# A nanobody against a Flavobacterium DUF4907 protein

The target is the DUF4907 domain-containing protein from Flavobacterium sp. 9R.

Target sequence: MIINVLTKNCWQNGQQFLKIKYKNGLPALVFAFFLYACSPKKEYQLETIKVNNGWGYTITLGDKTIIKQTIIPVISKEKSFETEKDALKLGTLVVDKLNHDLSPTITKKDIILLAIKI

Starting nanobody, numbered sequentially like the target: EVQLVESGGGLVQPGGSLRLSCAASGGTLSGSSMGWFRQAPGKEREFVAAISTDEDLTAYADSVKGRFTISADNSKNTAYLQMNSLKPEDTAVYYCAKGRLFRLYDWGQGTLVTVSS

Co-folded model of the target and the binder:
């Protein structure tokens, strides 16, 4: 399962850009630039992956994989996520942290509160 | 959607004990997780303790380790927070929470704990 987490701030940035006073002969260039600048910025992409003994996830920014998580973090045993849903739950939390400029570190409370099977 | 009702809050002297309860309805605790959070006046809500009811797994904030104990009774559909050796800095509204999706929780209404001489 692939989930795209997008932050759309384009309208606010576009409104700010449109407050710039136009000079004669430039409105078409500013308008064209506004449409180009309003393209959605590519964000972190989460994908679940099937592994031999369960599930994992990858997080990609653009064409680069920045995180590949094939085991449940923070627990003492090496175990992959039992279900795709559990991998998705934790991967979604990591993407949310990254989108808010928070540390993507996972703690024991995160495993518990997401009800990840261990 | 599960409904959560906290109880057991009150006024207690420093060094005293209280036991908070969180009764769940509209769902079952089995196969889920429960947590306690607290919010002191003028502060953000902070994590206190969590339990996975099926995995027998617990976690605590550093400020409460050794003093607080979380437990659950699936037959009563209730989670508990035993609070011992209470300090004035433990004064807060305590909320129980049930995990849903990533950081989404079902929240209770809260129960006030005041620790004061």

Every structure and binding outcome here is a computed prediction, with nothing measured.

## Around the target's I112 and L113

Round 1. If S33K/S52K is engineered into the starting binder, the target is predicted to find it a far looser partner. Originally, S33 in CDR1 hydrogen-bonds to the backbone of target I112 and L113, while S52 in CDR2 grazes I112. The variant has no reliable placement, perhaps because long, charged lysines fit poorly against this nonpolar patch.

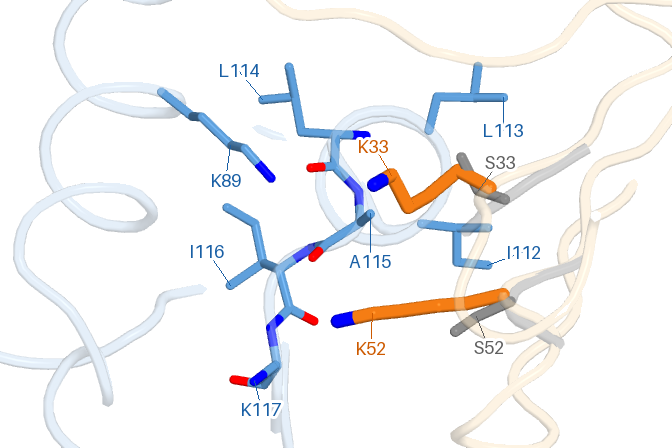
S33K/S52K laid onto the earlier pose near target I112, L113 and A115, with old side chains gray, new ones orange and target residues blue. Dashes in these pictures mark polar contacts in a single prediction; a bond that most other predictions lack is treated as absent in the text.

Round 2. Against the running best, still the starting design, G99P/R100K in CDR3 is predicted to give a better binder. Proline rests against target L113, which glycine only brushed, and position 100 makes no lasting contact either way. Binder F102 trades target D96 for L114, while S33 and Y105 loosen their hold on L113. Proline's added surface and stiffness may explain the gain, though neither mutation is tested alone. Both carry forward.

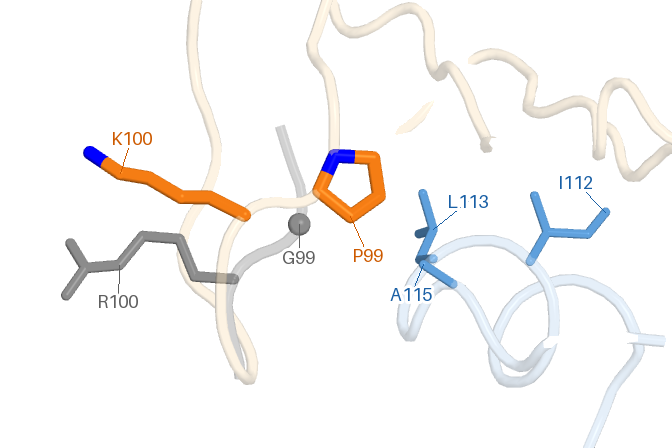
G99P/R100K beside target I112, L113 and A115.

Round 3. Once S33H/A50V/Y105R is introduced, the binder becomes far weaker in the prediction. Beforehand, S33 bonds to the backbone of target I112, A50 in CDR2 nestles against I112 and L113, and Y105 skims L113. No convincing complex emerges. Enlarging two small, close-fitting residues may crowd the interface.

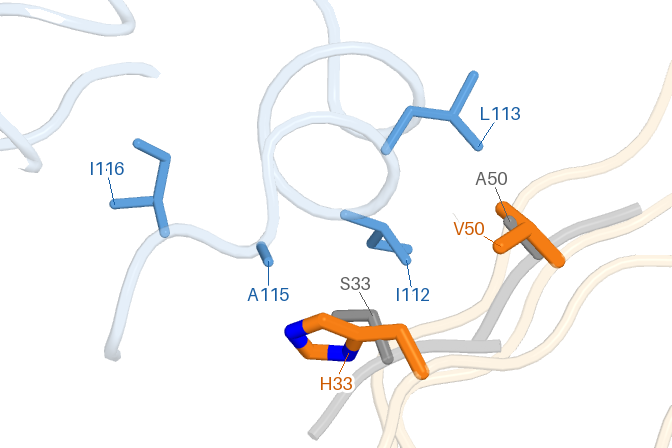
S33H/A50V near target I112, L113, A115 and I116.

## CDR2 and CDR3 against the target's helices

Round 4. The A59I/F102T variant's predicted affinity is lower than that of the running best. In CDR2, I59 adds target I112 to alanine's contacts with K108 and K109. In CDR3, T102 keeps target T92 and L93 but loses L114. Binder S33 shifts from I112 toward L113, A50 loses I112, and framework F47 loses L113. Either the extra bulk at 59 or the polar hydroxyl at 102 could be responsible.

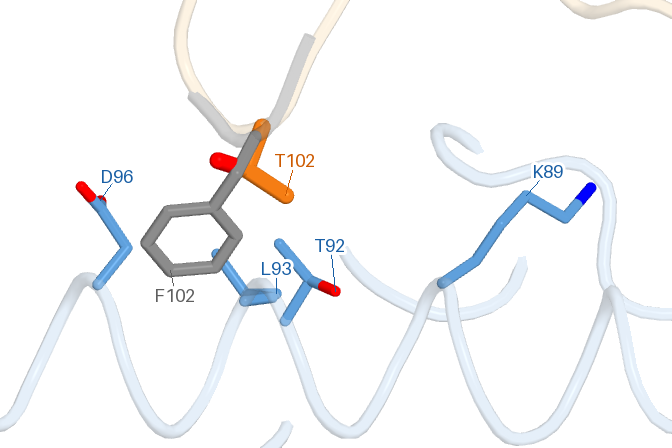
F102T near target K89, T92, L93 and D96, with the old binder laid onto the new pose.

Round 5. With L57T engineered into CDR2, the target is expected to find the binder a looser partner. Threonine touches the same target residues as leucine (K108, I112 and I118), so the contacts alone do not explain the drop. A shorter, more polar side chain probably covers these isoleucines less well.

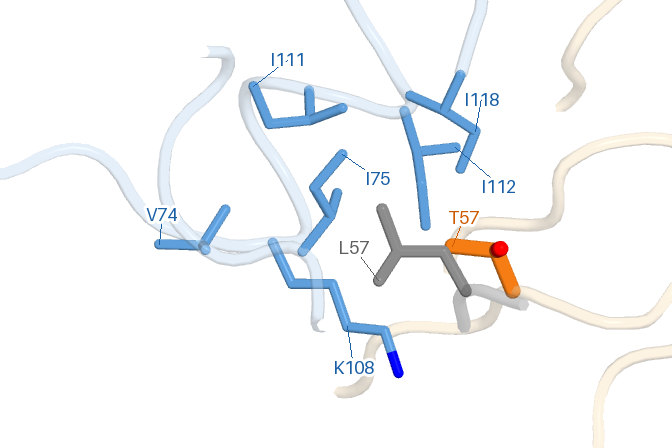
L57T among target K108, I111, I112 and I118.

Round 6. Against the running best, F102V is predicted to leave the binder a better one. Valine keeps the ring's contacts with target T92, L93 and L114 and adds K89. This site apparently suits a compact, nonpolar side chain better than an aromatic ring. F102V joins the running best.

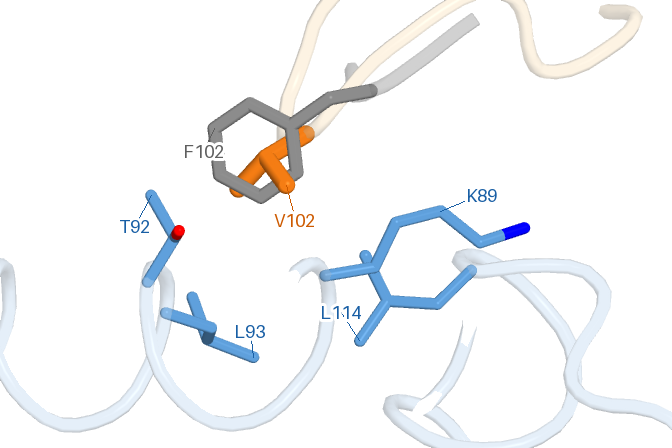
F102V among target K89, T92, L93 and L114.

## CDR1 and the contact with the target's D96

Round 7. Once G35Q/R103F is introduced, modelled binding becomes far weaker. G35 in CDR1 lies just within reach of target L113, while R103 in CDR3 leans on L93 and forms a salt bridge with D96. The variant cannot be placed with confidence. Glutamine may lack room where glycine sat, or the ring may fit poorly at 103.

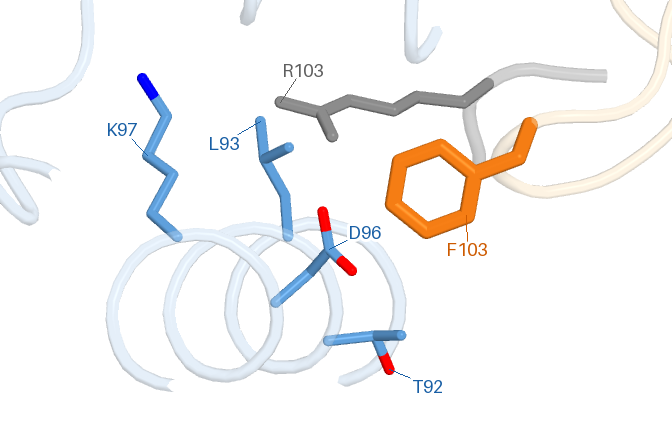
R103F near target T92, L93, D96 and K97.

Round 8. The S33L/A59H/R103A variant's computed affinity falls far below that of the running best, and it has no dependable pose. The mutations remove the hydroxyl of S33, which bonds to target I112, put a ring where A59 meets K108 and K109, and cut away the arginine that reaches L93 and D96. Their effects cannot be separated.

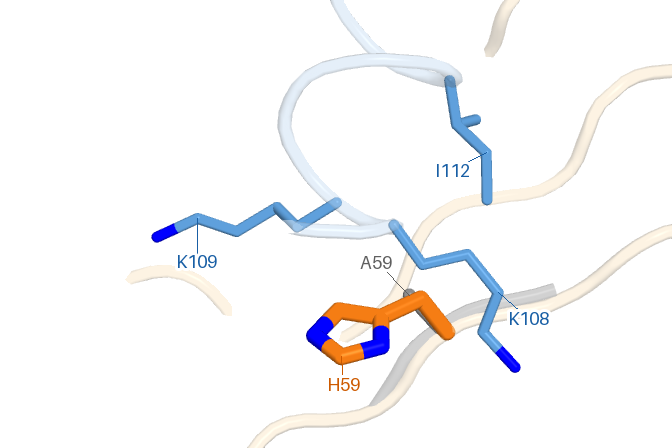
A59H laid onto the earlier pose near target K108, K109 and I112.

Round 9. If S33L/A50V is built in, the target should, by prediction, find the binder a far looser partner. S33 normally touches target I112 and A115, and A50 touches I112 and L113, but the variant finds no trustworthy arrangement. Both replacements are hydrophobic, which suggests that matching the patch's chemistry is not enough when space or a hydrogen bond is at stake.

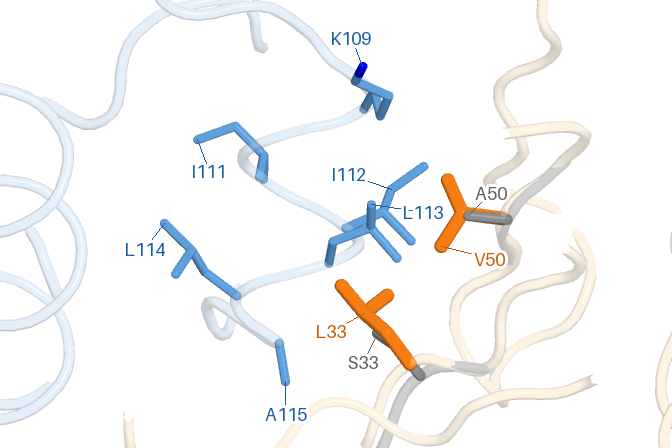
S33L/A50V laid onto the earlier pose near target I112, L113 and A115.

Round 10. Against the running best, R103L is predicted to leave binding about unchanged. Leucine still touches target L93 and D96 but cannot form the salt bridge, and binder L57 loses target I118. The charge pair thus appears dispensable, as is often true where water competes for it. The running best keeps R103 for now.

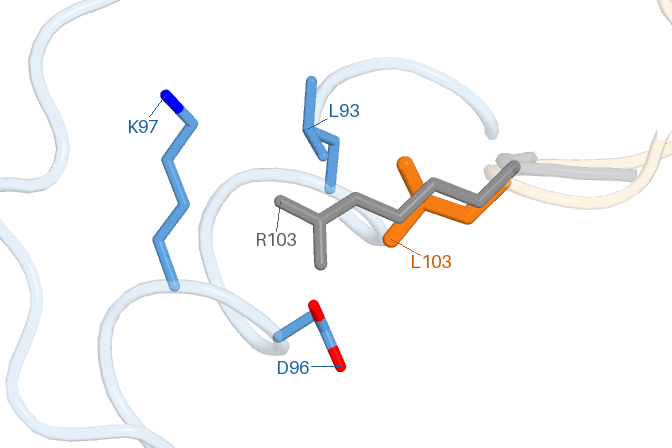
R103L beside target L93, D96 and K97.

## From the target's K108 to its tail

Round 11. Once A59I/P99E is introduced, the binder is predicted to become far weaker. I59 gains target I112 but loses K108, and E99 only grazes K89, L113 and L114, where proline sat firmly against L113. The hydrogen bond from binder S33 moves from I112 to L113, F47 loses L113, and E55 picks up target K117. A charge beside leucines is a plausible cost, although A59I may contribute.

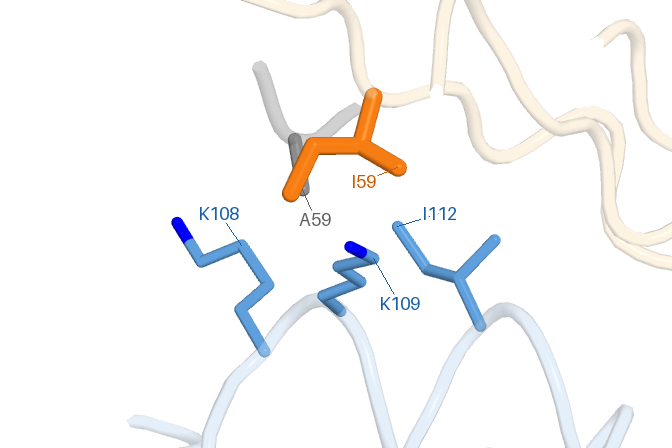
A59I near target K108, K109 and I112.

Round 12. The L57G variant's modelled affinity is lower than the running best's. Glycine gives up leucine's contacts with target K108 and I118 and scarcely reaches I112. Binder S33 also slips from I112 and A115 to L113. Together with L57T, this suggests that position 57 needs a substantial nonpolar side chain.

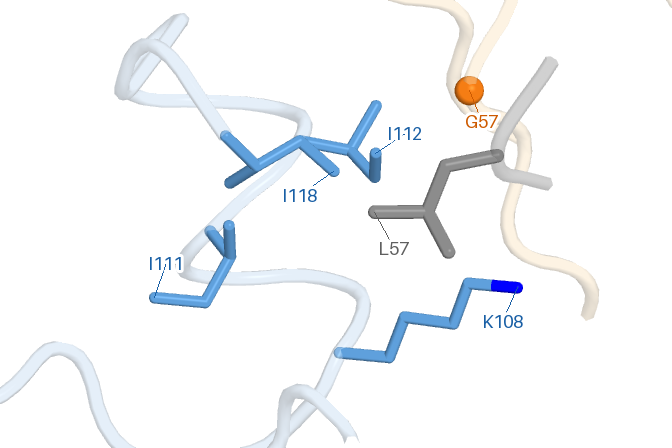
L57G near target K108, I111, I112 and I118.

Round 13. If E55V/L101G/R103L is engineered in, the target is predicted to find the binder a tighter partner. V55 in CDR2 loses glutamate's contact with target I118, as does the neighbouring L57. Position 101 has no lasting contact before or after, and L103 keeps L93 without the D96 salt bridge. These contacts do not explain the gain. Since R103L alone was about neutral, the other mutations or the combination probably matter. All three carry forward.

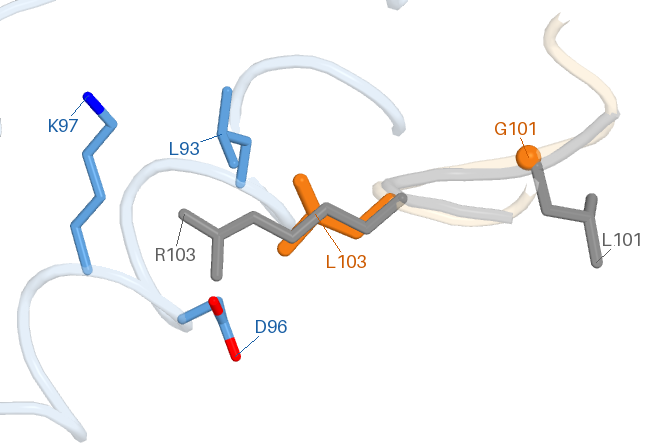
R103L/L101G near target L93, D96 and K97.

## The CDR2 strand and the CDR3 loop

Round 14. Against the running best, L57V/T58S/V102A is predicted to give a far poorer binder. V57 still meets target K108 and I112, but S58 lacks the backbone hydrogen bond that T58 made to K108. A102 loses target K89, T92 and L93 and hardly reaches L114. Binder L103 and Y105 lose their contacts too, though P99 gains target A115. Trimming these side chains together probably leaves the interface underfilled.

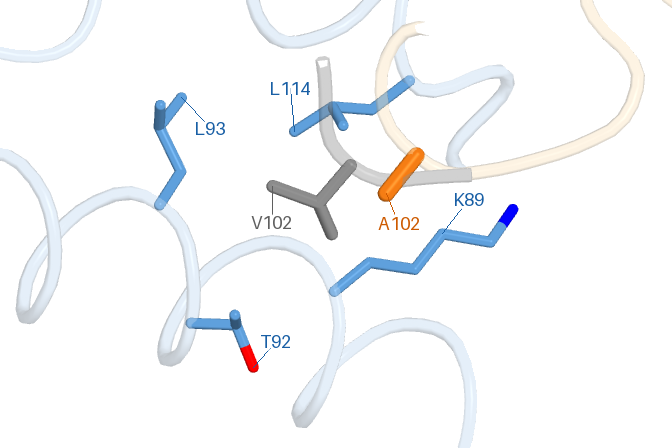
V102A near target K89, T92, L93 and L114.

Round 15. Once A59R is introduced, predicted binding becomes far weaker, and no credible pose remains. Alanine fits against target K108 and K109, so arginine would bring both bulk and positive charge up to the lysines. Crowding and repulsion are likely causes, and crowding would also fit the earlier isoleucine and histidine variants.

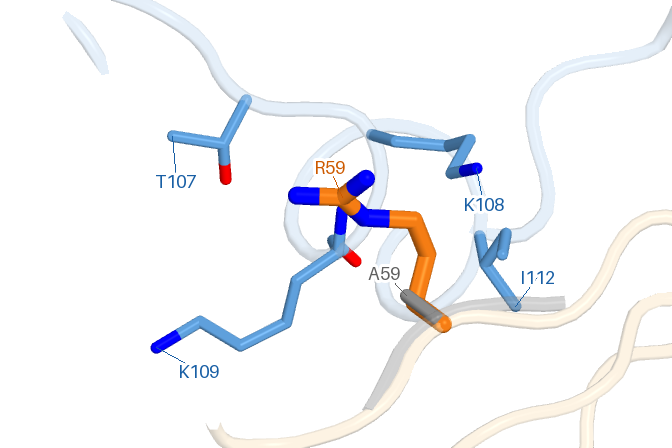
A59R laid onto the earlier pose near target K108, K109 and I112.

Round 16. The I51N/P99L/Y105F variant's expected affinity is far lower than that of the running best. L99 and F105 both keep target L113, and N51, like isoleucine, only skims I112. Binder L57 gains target I111 and L103 gains a backbone hydrogen bond to L113, but S33 loses its hold on I112 and A115. Losing proline's rigidity or making position 51 polar may distort the loops.

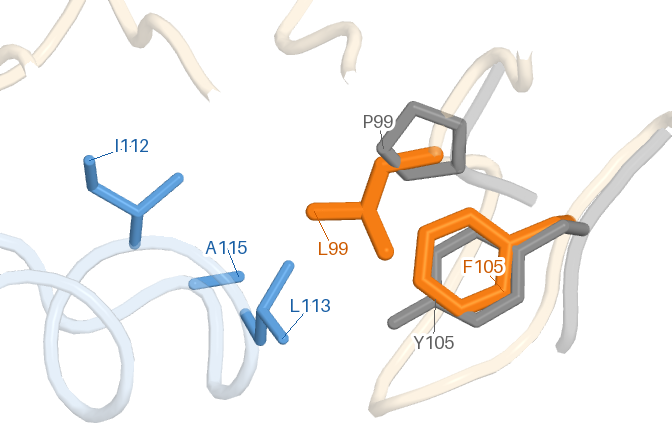
P99L/Y105F near target I112, L113 and A115, with the old binder laid onto the new pose.

Round 17. With A50L/L103F engineered in, the target is predicted to find the binder a far looser partner. A50 had fitted against target I112 and L113, and L103 against L93, but the variant yields no convincing complex. Overfilling either site could explain this, in keeping with the earlier variants carrying V50 or F103.

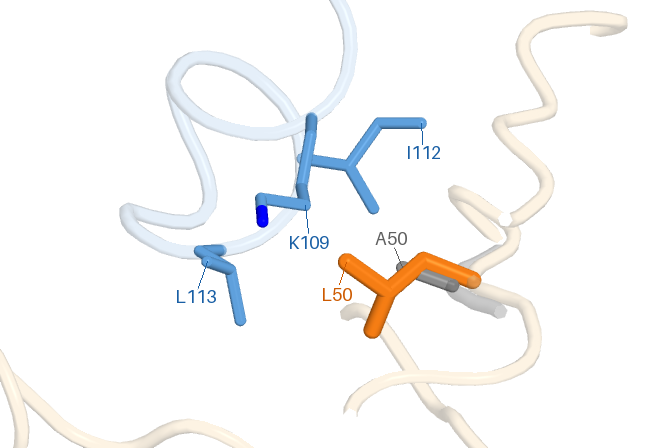
A50L near target K109, I112 and L113.

## What this target wants from a binder

The best design overall comes from round 13 and carries E55V/G99P/R100K/L101G/F102V/R103L. Its interface is confidently modelled, and it is predicted to bind far better than the start.

Final sequence: EVQLVESGGGLVQPGGSLRLSCAASGGTLSGSSMGWFRQAPGKEREFVAAISTDVDLTAYADSVKGRFTISADNSKNTAYLQMNSLKPEDTAVYYCAKPKGVLLYDWGQGTLVTVSS

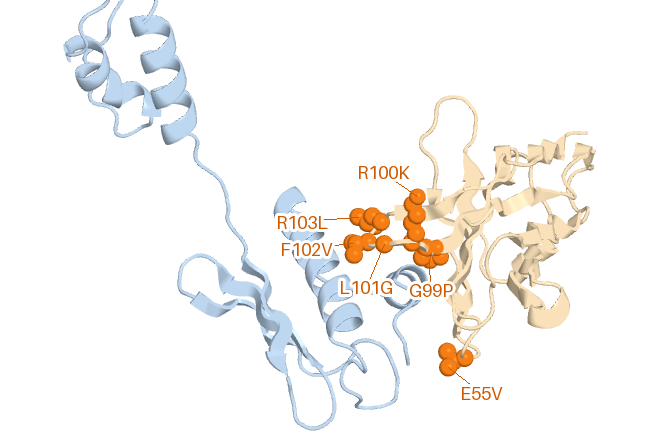
The final complex, with the target pale blue, the binder pale orange and side chains that differ from the start as orange spheres.

The predictions favor close, largely nonpolar coverage of target I112 and L113. Binder S33 supplies a hydrogen bond to the I112 backbone, A50 fits against both residues, and F47, P99 and Y105 surround L113. Near target K108 and K109, they favor leucine at 57, the backbone hydrogen bond from T58, and a small alanine at 59. Against target K89, T92, L93 and L114, a compact valine at 102 does best of those tried, while leucine at 103 serves without a salt bridge to D96.

The clearest things to avoid are arginine at 59 and threonine or glycine at 57, each tested alone. The predictions also disfavor larger residues at 33, 35 and 50, replacing P99, alanine or threonine at 102, and phenylalanine at 103, though that evidence comes only from combined mutations.